The site on this target, a PqqD family protein from Leifsonia shinshuensis, poses a mixed chemical problem. Acidic and nonpolar side chains share a helical surface, flanked by strands and by loops bearing arginine and proline. An antibody Fv has to accommodate them all at once.

Target sequence: MVHRHARAVVSVETAAGRWAVADVTDFRQFVLTGTSGALWRSFDGHAPDGELVDRLLAAYPGHPASARAECRALIDELVTLRLLEPTHRPEQEQADDAGNGAAR

Starting Fv: VH: QVQLQESGPGLVAPSQSLSITCTVSGFPSTSGNLNWVRQPPGKGLEWLGMIFPIEPNTYNSALKSRLSISKDNSKSQVFLKMNSLHTDDTARYYCARNENAAIRYWGQGTTLTVSS VL: DIVLTQSPASLSASVGETVTITCRASGNIGFYLAWYQQKQGKSPQLLVYYEGYLVDGVPSRFSGSGSGTQYSLKINSLQPDDFGSYYCQHYYGLPYTFGGGTKLEIK

Predicted structure:
């Protein structure tokens, strides 16, 4: 799945890997640190989430076996809170280049 | 492989309190967005609440004064507590975990009967 | 809270028919809609998320769609294994809510 920062969300990096995040429509406020803070900038609407997690974990080759699942759980939290949103419509992602045309 | 199993008291008297345990396996942590959902006999699904890895829990608006969800990561367990039980709380109770923000992995459920 | 209204409440159909189940949201939920199947005596299973994405292993004869605040689950060429109850559920923020369900029975 590919995500971007939700359109209603603004954010400011207050220290390396630490983000102040706000939804400007309902005034919810968040501080992202740790893994979600480290990943936050990388959600640019282009890279799949799995690739972002792979790149993060590659910087820590001694990471625990649970680290991938924990990263995905934190991404799911950000999506559930609507701080991240998907960048593609479902039918655009379902179409493939093998004879289905350019609807993607 | 994610596996979820609910366990609870089965039968409880009205006005008492409920505690149901969800035991999570198939990954090393109870971390993740975990939901509680109930289904009265012959009726539809009702979402009860969610526990997050970091953020505060969220609950069904009509029931939130009676609900709390907590976790014990050392035991890979999540708990649903409900106070002031009524016979209307008779249902099958599920724990269920998100993937891609949708509710993806469901336990088998445990039945609670609230009766005198 | 968002209310999801499913229709029909029950539906009888024969193997091989095509059926459509609908879900109407009381407010804008975008594509944040999922569909679940529940067979008698079993736990619900996710079929469709983000309006139209199929869960891996779900047959392609299932499809989800939406326009405005109305959403549909279409099942082409019904098989015996497809009978049971179907629920829509939104996840456009919290709280989550489910539709009232549609019972699909063999004719």
């Amino acid at each position: 799945m590919v995500h971007r920062h939700a359109r209603a969300v603004v954010s400011v990096e207050t220290a390396a890997g630490r983000w102040a995040v706000a939804d400007v429509t309902d005034f919810r406020q968040f501080v992202l640190t740790g893994t979600s803070g480290a990943l936050w900038r990388s959600f640019d609407g282009h890279a799949p989430d799995g690739e972002l997690v792979d790149r993060l974990l590659a910087a820590y080759p001694g990471h625990p076996a649970s680290a991938r699942a924990e990263c995905r759980a934190l991404i799911d939290e950000l999506v559930t809170l609507r701080l991240l949103e998907p960048t593609h419509r479902p039918e655009q992602e379902q179409a493939d280049d093998a004879g289905n045309g350019a609807a993607r | 492989q994610v596996q979820l199993q609910e366990s609870g008291p089965g039968l409880v008297a009205p006005s008492q309190s409920l505690s149901i345990t969800c035991t999570v396996s198939g990954f090393p942590s109870t971390s993740g967005n975990l939901n509680w959902v109930r289904q009265p006999p012959g009726k539809g699904l009702e979402w009860l609440g969610m526990i997050f890895p970091i953020e505060p829990n969220t609950y069904n608006s009509a029931l939130k004064s009676r609900l709390s969800i907590s976790k014990d990561n050392s035991k890979s367990q999540v708990f649903l507590k409900m106070n002031s039980l009524h016979t209307d709380d008779t249902a099958r109770y599920y724990c269920a975990r998100n993937e891609n923000a949708a509710i993806r992995y469901w336990g088998q459920g445990t039945t609670l009967t609230v009766s005198s | 809270d968002i209310v999801l209204t499913q229709s029909p409440a029950s539906l009888s159909a024969s193997v091989g028919e095509t059926v459509t189940i609908t879900c109407r949201a009381s407010g804008n939920i975008g594509f944040y809609l999922a569909w679940y199947q529940q067979k008698q005596g079993k736990s619900p299973q996710l079929l469709v998320y983000y309006e139209g994405y199929l869960v891996d292993g779900v047959p392609s004869r299932f499809s989800g769609s939406g326009s405005g605040t109305q959403y549909s689950l279409k099942i082409n060429s019904l098989q015996p294994d497809d009978f049971g109850s179907y629920y829509c559920q939104h996840y456009y923020g919290l709280p989550y809510t489910f539709g009232g369900g549609t019972k699909l029975e063999i004719k």

Numbering is sequential along each chain, and antibody residues are marked heavy or light. Each round tests a mutation against the reference, the best design so far. All structures and binding effects are computed estimates that await testing in the laboratory.

## Round 1: light 92

Mutating Y to V at position 92 of the light chain makes the modelled interaction much weaker. The CDR-L3 tyrosine lies against target R82, whereas the valine variant cannot be placed reliably on the target. A short, branched side chain probably cannot replace the broad ring beside the arginine. The mutation is dropped.

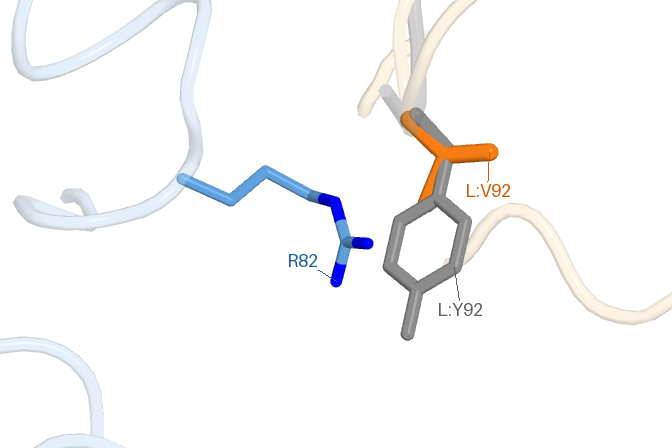
Light Y to V at position 92, overlaid on the reference pose near target R82, with the old side chain gray, the new one orange and target residues blue. These views use one predicted model apiece and draw its polar contacts as dashes; the text counts only contacts that most of the models share.

## Round 2: heavy 54

Changing I to Y at heavy position 54, in CDR-H2, leaves predicted binding about the same. Both residues touch target L74 and form a backbone hydrogen bond to target E77. The ring also leans on E77, and further contacts appear elsewhere, but the extra packing brings no evident benefit. Isoleucine stays.

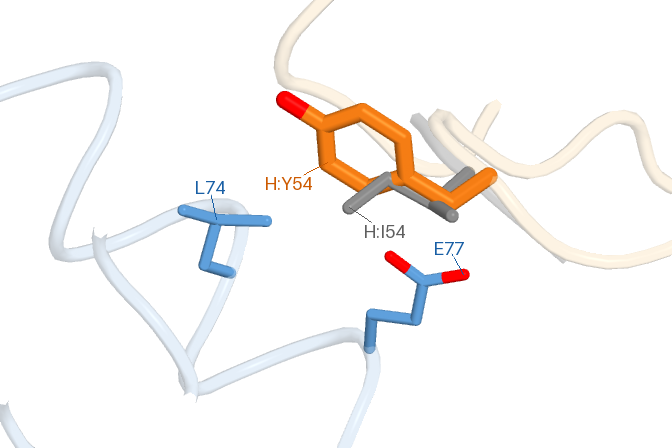
Heavy I to Y at position 54, with target L74 and E77.

## Round 3: heavy 55

With E to F at heavy position 55, the modelled interface improves. The CDR-H2 glutamate touches target F30 and L81 but puts a negative charge near target E77. Phenylalanine keeps those contacts and the backbone hydrogen bond to E77, and also packs against target L32, E77 and L78. Elsewhere, light Y92 gains a hydrogen bond to target R82. Relieving repulsion and filling a nonpolar patch probably both contribute. This variant becomes the reference.

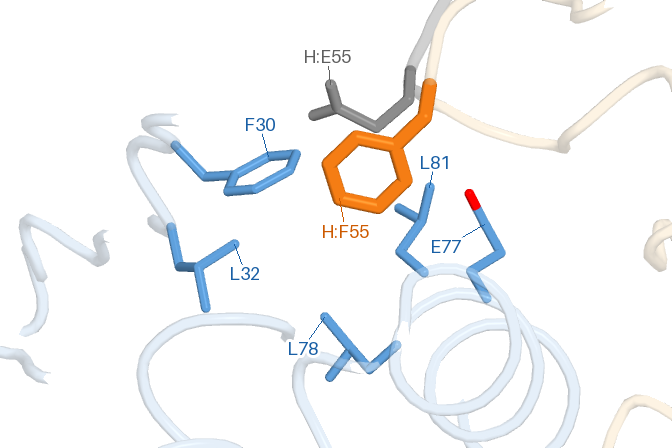
Heavy E to F at position 55, with target F30, L32, E77, L78 and L81.

## Round 4: light 50

The mutation Y to Q at light position 50, in CDR-L2, is predicted to be harmful. Tyrosine rests on target M1 and P86, while glutamine touches target P90 instead. A flexible amide seems a poor substitute for a ring against methionine and proline, and tyrosine is retained.

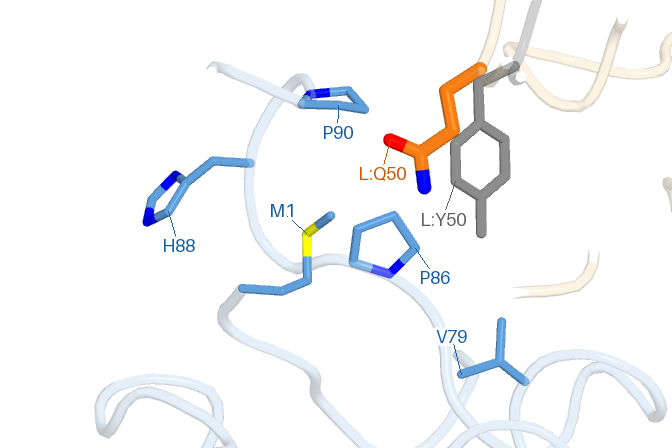
Light Y to Q at position 50, with target M1, V79, P86, H88 and P90.

## Round 5: light 32

A variant with Y to L at light position 32 is predicted to bind worse. This CDR-L1 tyrosine only grazes target E85 and P86, and leucine just brushes P86. Despite some new contacts elsewhere, light F31 loses target P86, heavy I54 loses target L74, and heavy N33 loses a hydrogen bond to target D76. The tyrosine may act indirectly, supporting the surrounding loops, and it stays.

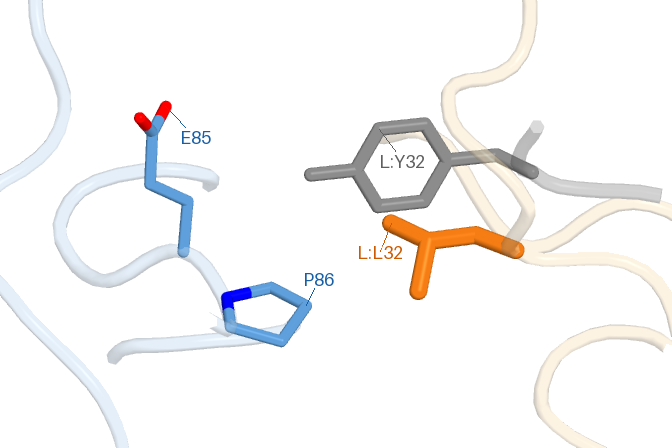
Light Y to L at position 32, with target E85 and P86.

## Round 6: light 31

After F to R at light position 31, the modelled interface deteriorates sharply. The CDR-L1 phenylalanine lies against target P86 and R89. Arginine gives up this packing and brings its positive charge close to R89, while heavy I54 loses touch with target L74. Repulsion likely compounds the loss of the ring, and the reference stands.

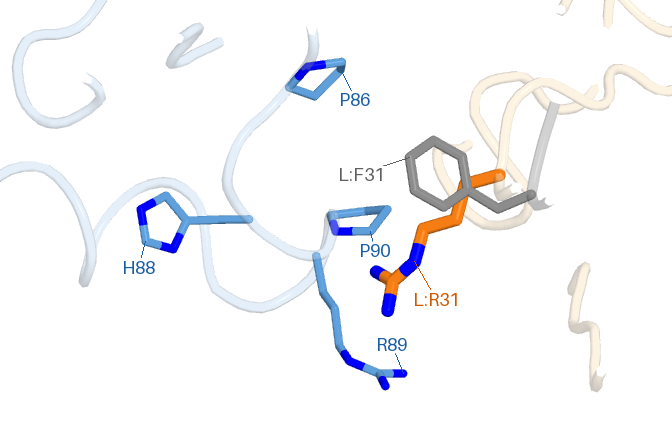
Light F to R at position 31, with target P86, H88, R89 and P90.

## Round 7: heavy 29

Substituting S to Y at heavy position 29 has essentially no predicted effect. Serine makes no lasting target contact from this part of CDR-H1, whereas tyrosine reaches target E70. A ring against a charged side chain apparently adds little here, and it is not adopted.

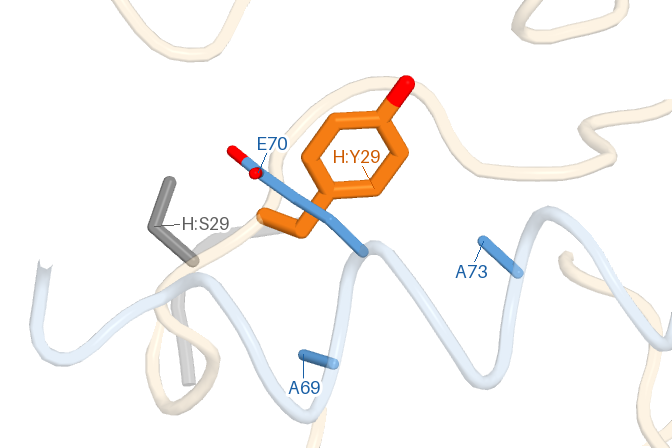
Heavy S to Y at position 29, with target A69, E70 and A73.

## Round 8: heavy 55

On mutating F to V at heavy position 55, the modelled interaction gets weaker. Valine still touches target F30 and L81, but loses the packing on target L32, E77 and L78 and the backbone hydrogen bond to E77. Since valine is also uncharged, phenylalanine's advantage over the original glutamate probably involves size as well as charge removal. Phenylalanine remains.

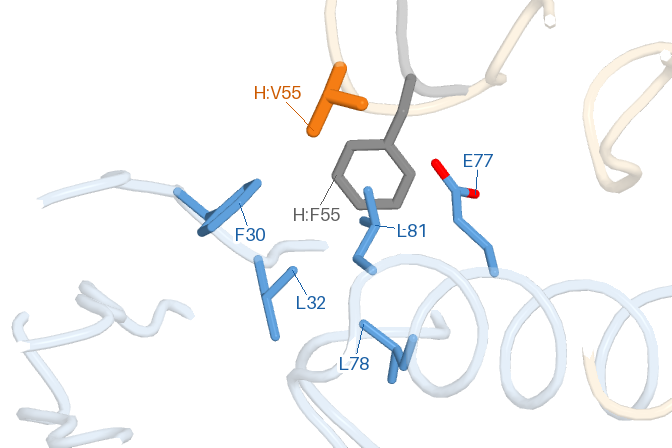
Heavy F to V at position 55, with target F30, L32, E77, L78 and L81.

## Round 9: heavy 52

The change F to N at heavy position 52 is predicted to be very harmful. This CDR-H2 ring covers target E77, T80 and L81, and with asparagine no dependable binding arrangement emerges. There are therefore no new contacts from which to read the cause. The mutation is discarded.

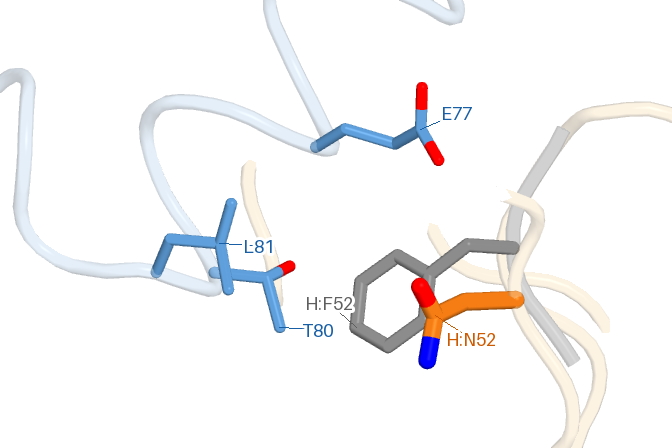
Heavy F to N at position 52, with target E77, T80 and L81.

## Round 10: heavy 54

With I to R at heavy position 54, the modelled interaction gets stronger. Arginine preserves isoleucine's contact with target L74 and backbone hydrogen bond to target E77, adds packing on E77, and forms salt bridges with target E70 and E77. Tyrosine made no difference here, so the positive charge is the likelier cause than bulk.

The antibody also shifts on the target. Light Y53 gains a hydrogen bond to the backbone of target P90 and packing on target E91 and Q92, while heavy N33 loses its hydrogen bond to target D76 and light Y50 leaves target P86. This variant is the new reference.

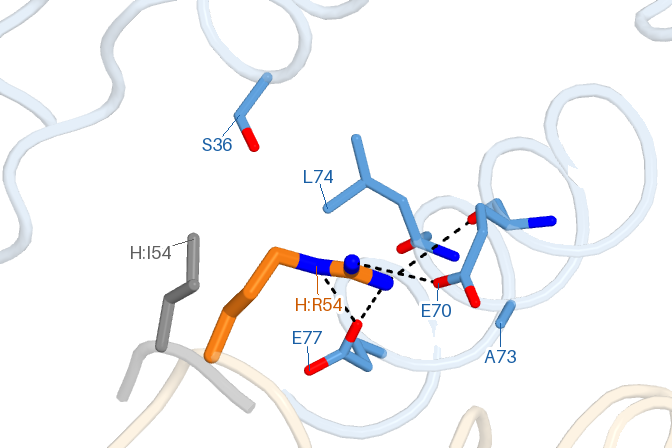
Heavy I to R at position 54, with target S36, E70, A73, L74 and E77.

## Round 11: light 52

Introducing G to S at light position 52, in CDR-L2, is predicted to be harmless but no help. Glycine has no stable target contact, and serine hydrogen-bonds to target R89. Meanwhile, heavy R54 loses its salt bridge to target E70, so gain and loss may cancel. Glycine is kept.

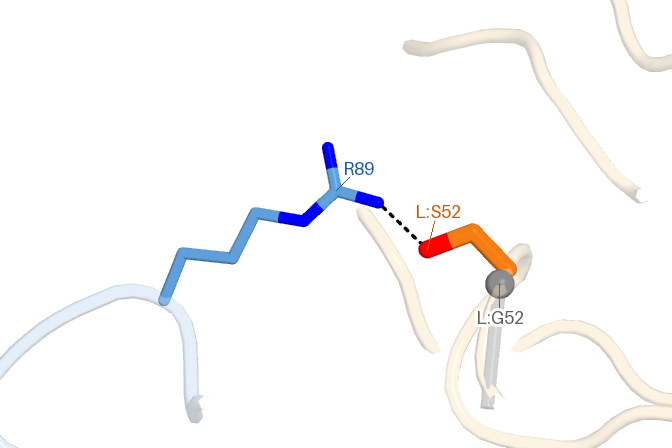
Light G to S at position 52, with target R89.

## Round 12: light 56

Predicted binding holds steady after D to S at light position 56. Neither side chain engages the target consistently from this end of CDR-L2, which probably explains why removing the charge matters so little. The reference is unchanged.

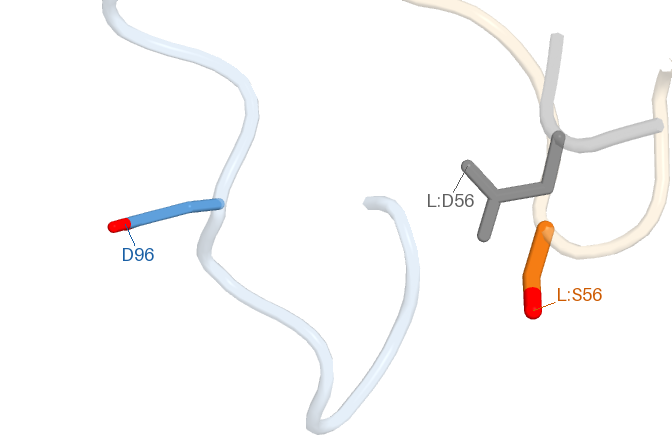
Light D to S at position 56, with target D96.

## Round 13: light 53

The mutation Y to I at light position 53 is predicted to be helpful. The CDR-L2 tyrosine packs along target P90, E91 and Q92 and hydrogen-bonds to their backbone. Isoleucine keeps only the packing. Light Y50 regains target P86, while heavy R54 loses its salt bridge to target E70. The smaller side chain may let the loop seat better, although the contacts do not fully explain the gain. This variant takes over as the reference.

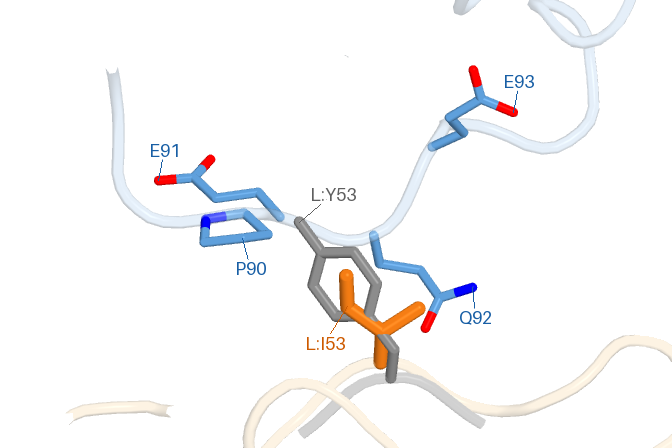
Light Y to I at position 53, with target P90, E91, Q92 and E93.

## Round 14: light 31

For F to W at light position 31, the modelled interface is comparable to the reference. Tryptophan keeps phenylalanine's contacts with target P86, R89 and P90 and extends to target H88. Set beside the arginine result, this suggests that an uncharged ring suits the spot and a larger one is unnecessary. Phenylalanine stays.

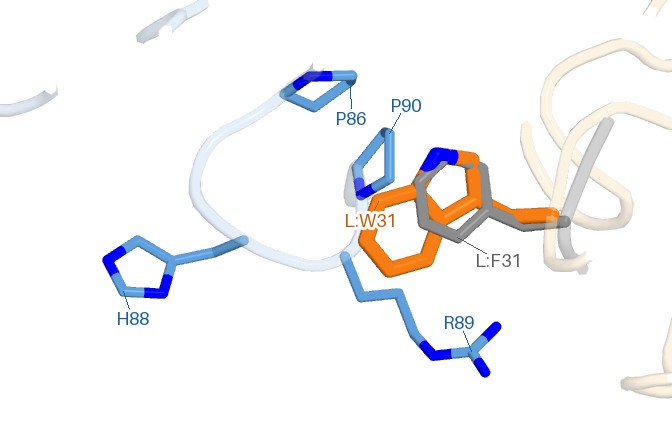
Light F to W at position 31, with target P86, H88, R89 and P90.

## Round 15: heavy 52

Mutating F to S at heavy position 52 barely alters predicted binding. Serine trades the ring's packing on target E77, T80 and L81 for a hydrogen bond to E77. Heavy R54 loses its packing on E77 and its backbone-mediated hydrogen bonds to target E70 and E77. The ring is thus dispensable in this design. The contacts do not explain why asparagine fared so differently, though it was tested in an earlier reference. Serine is not carried forward.

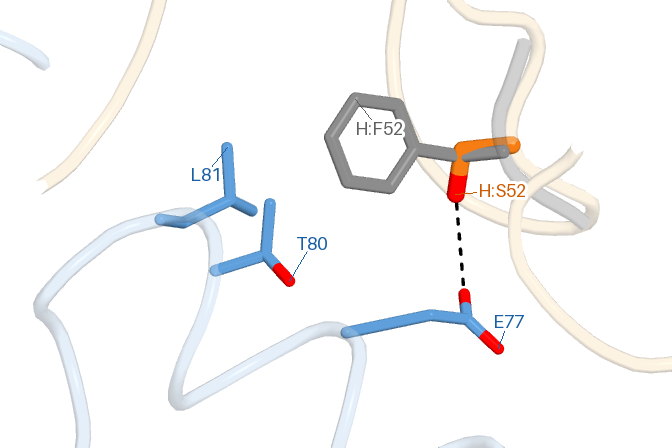
Heavy F to S at position 52, with target E77, T80 and L81.

## Round 16: heavy 31

A variant with S to N at heavy position 31, in CDR-H1, is predicted to bind about as well as the reference. Both residues touch target E70, and asparagine adds a hydrogen bond to it. Heavy R54 swaps its hydrogen bond to the E70 backbone for a salt bridge, while heavy F55 loses target L74 and light L94 loses target T80. These changes may offset one another, and serine remains.

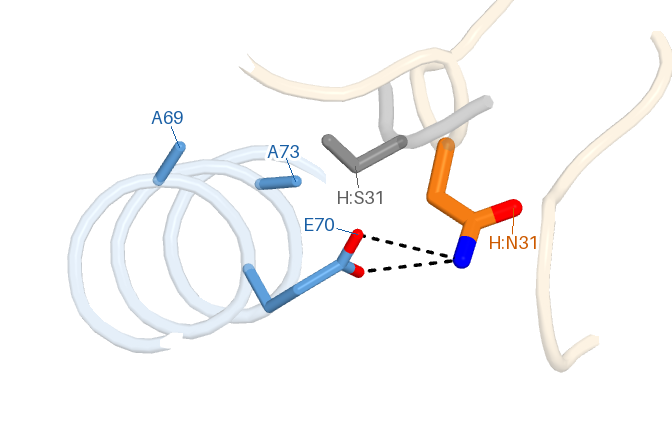
Heavy S to N at position 31, with target A69, E70 and A73.

## What the predictions favor

The best design comes from round 13 and carries E to F at heavy position 55, I to R at heavy position 54, and Y to I at light position 53. It is predicted to bind far better than the starting Fv, with a confidently modelled interface.

Final Fv: VH: QVQLQESGPGLVAPSQSLSITCTVSGFPSTSGNLNWVRQPPGKGLEWLGMIFPRFPNTYNSALKSRLSISKDNSKSQVFLKMNSLHTDDTARYYCARNENAAIRYWGQGTTLTVSS VL: DIVLTQSPASLSASVGETVTITCRASGNIGFYLAWYQQKQGKSPQLLVYYEGILVDGVPSRFSGSGSGTQYSLKINSLQPDDFGSYYCQHYYGLPYTFGGGTKLEIK

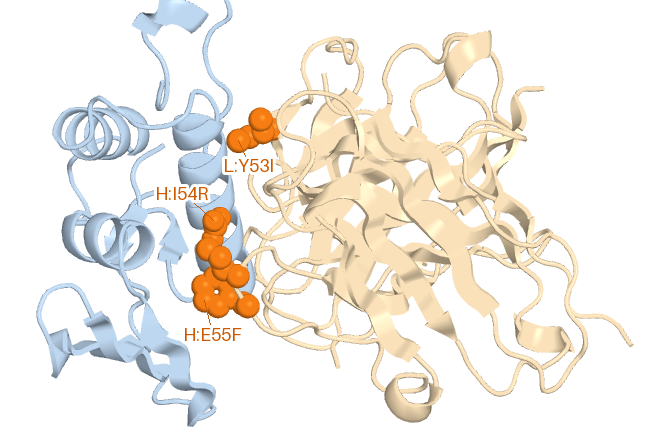
The whole final complex, with the target pale blue, the antibody pale orange and side chains that differ from the start as orange spheres.

On the heavy chain, the predictions favor a large nonpolar ring at position 55, against target F30, L32, L74, L78 and L81, and arginine at position 54 to pair with target E77. The salt bridge to target E70 appears optional. Heavy 52 accepts phenylalanine or, in the later design, serine. Heavy N33, N100 and A101, never varied, supply hydrogen bonds to target T80 and the D76 backbone.

On the light chain, they favor aromatic residues at positions 31 and 50 around target P86 and P90, tyrosine at 92 against target R82, tyrosine at 32, and isoleucine at 53 along target P90 to Q92.

The predictions argue against like charges beside target E77 or R89, asparagine at heavy 52, and smaller replacements for the rings at heavy 55 and light 32, 50 and 92. Added contacts at heavy 29 and 31 or light 52 bring no predicted gain.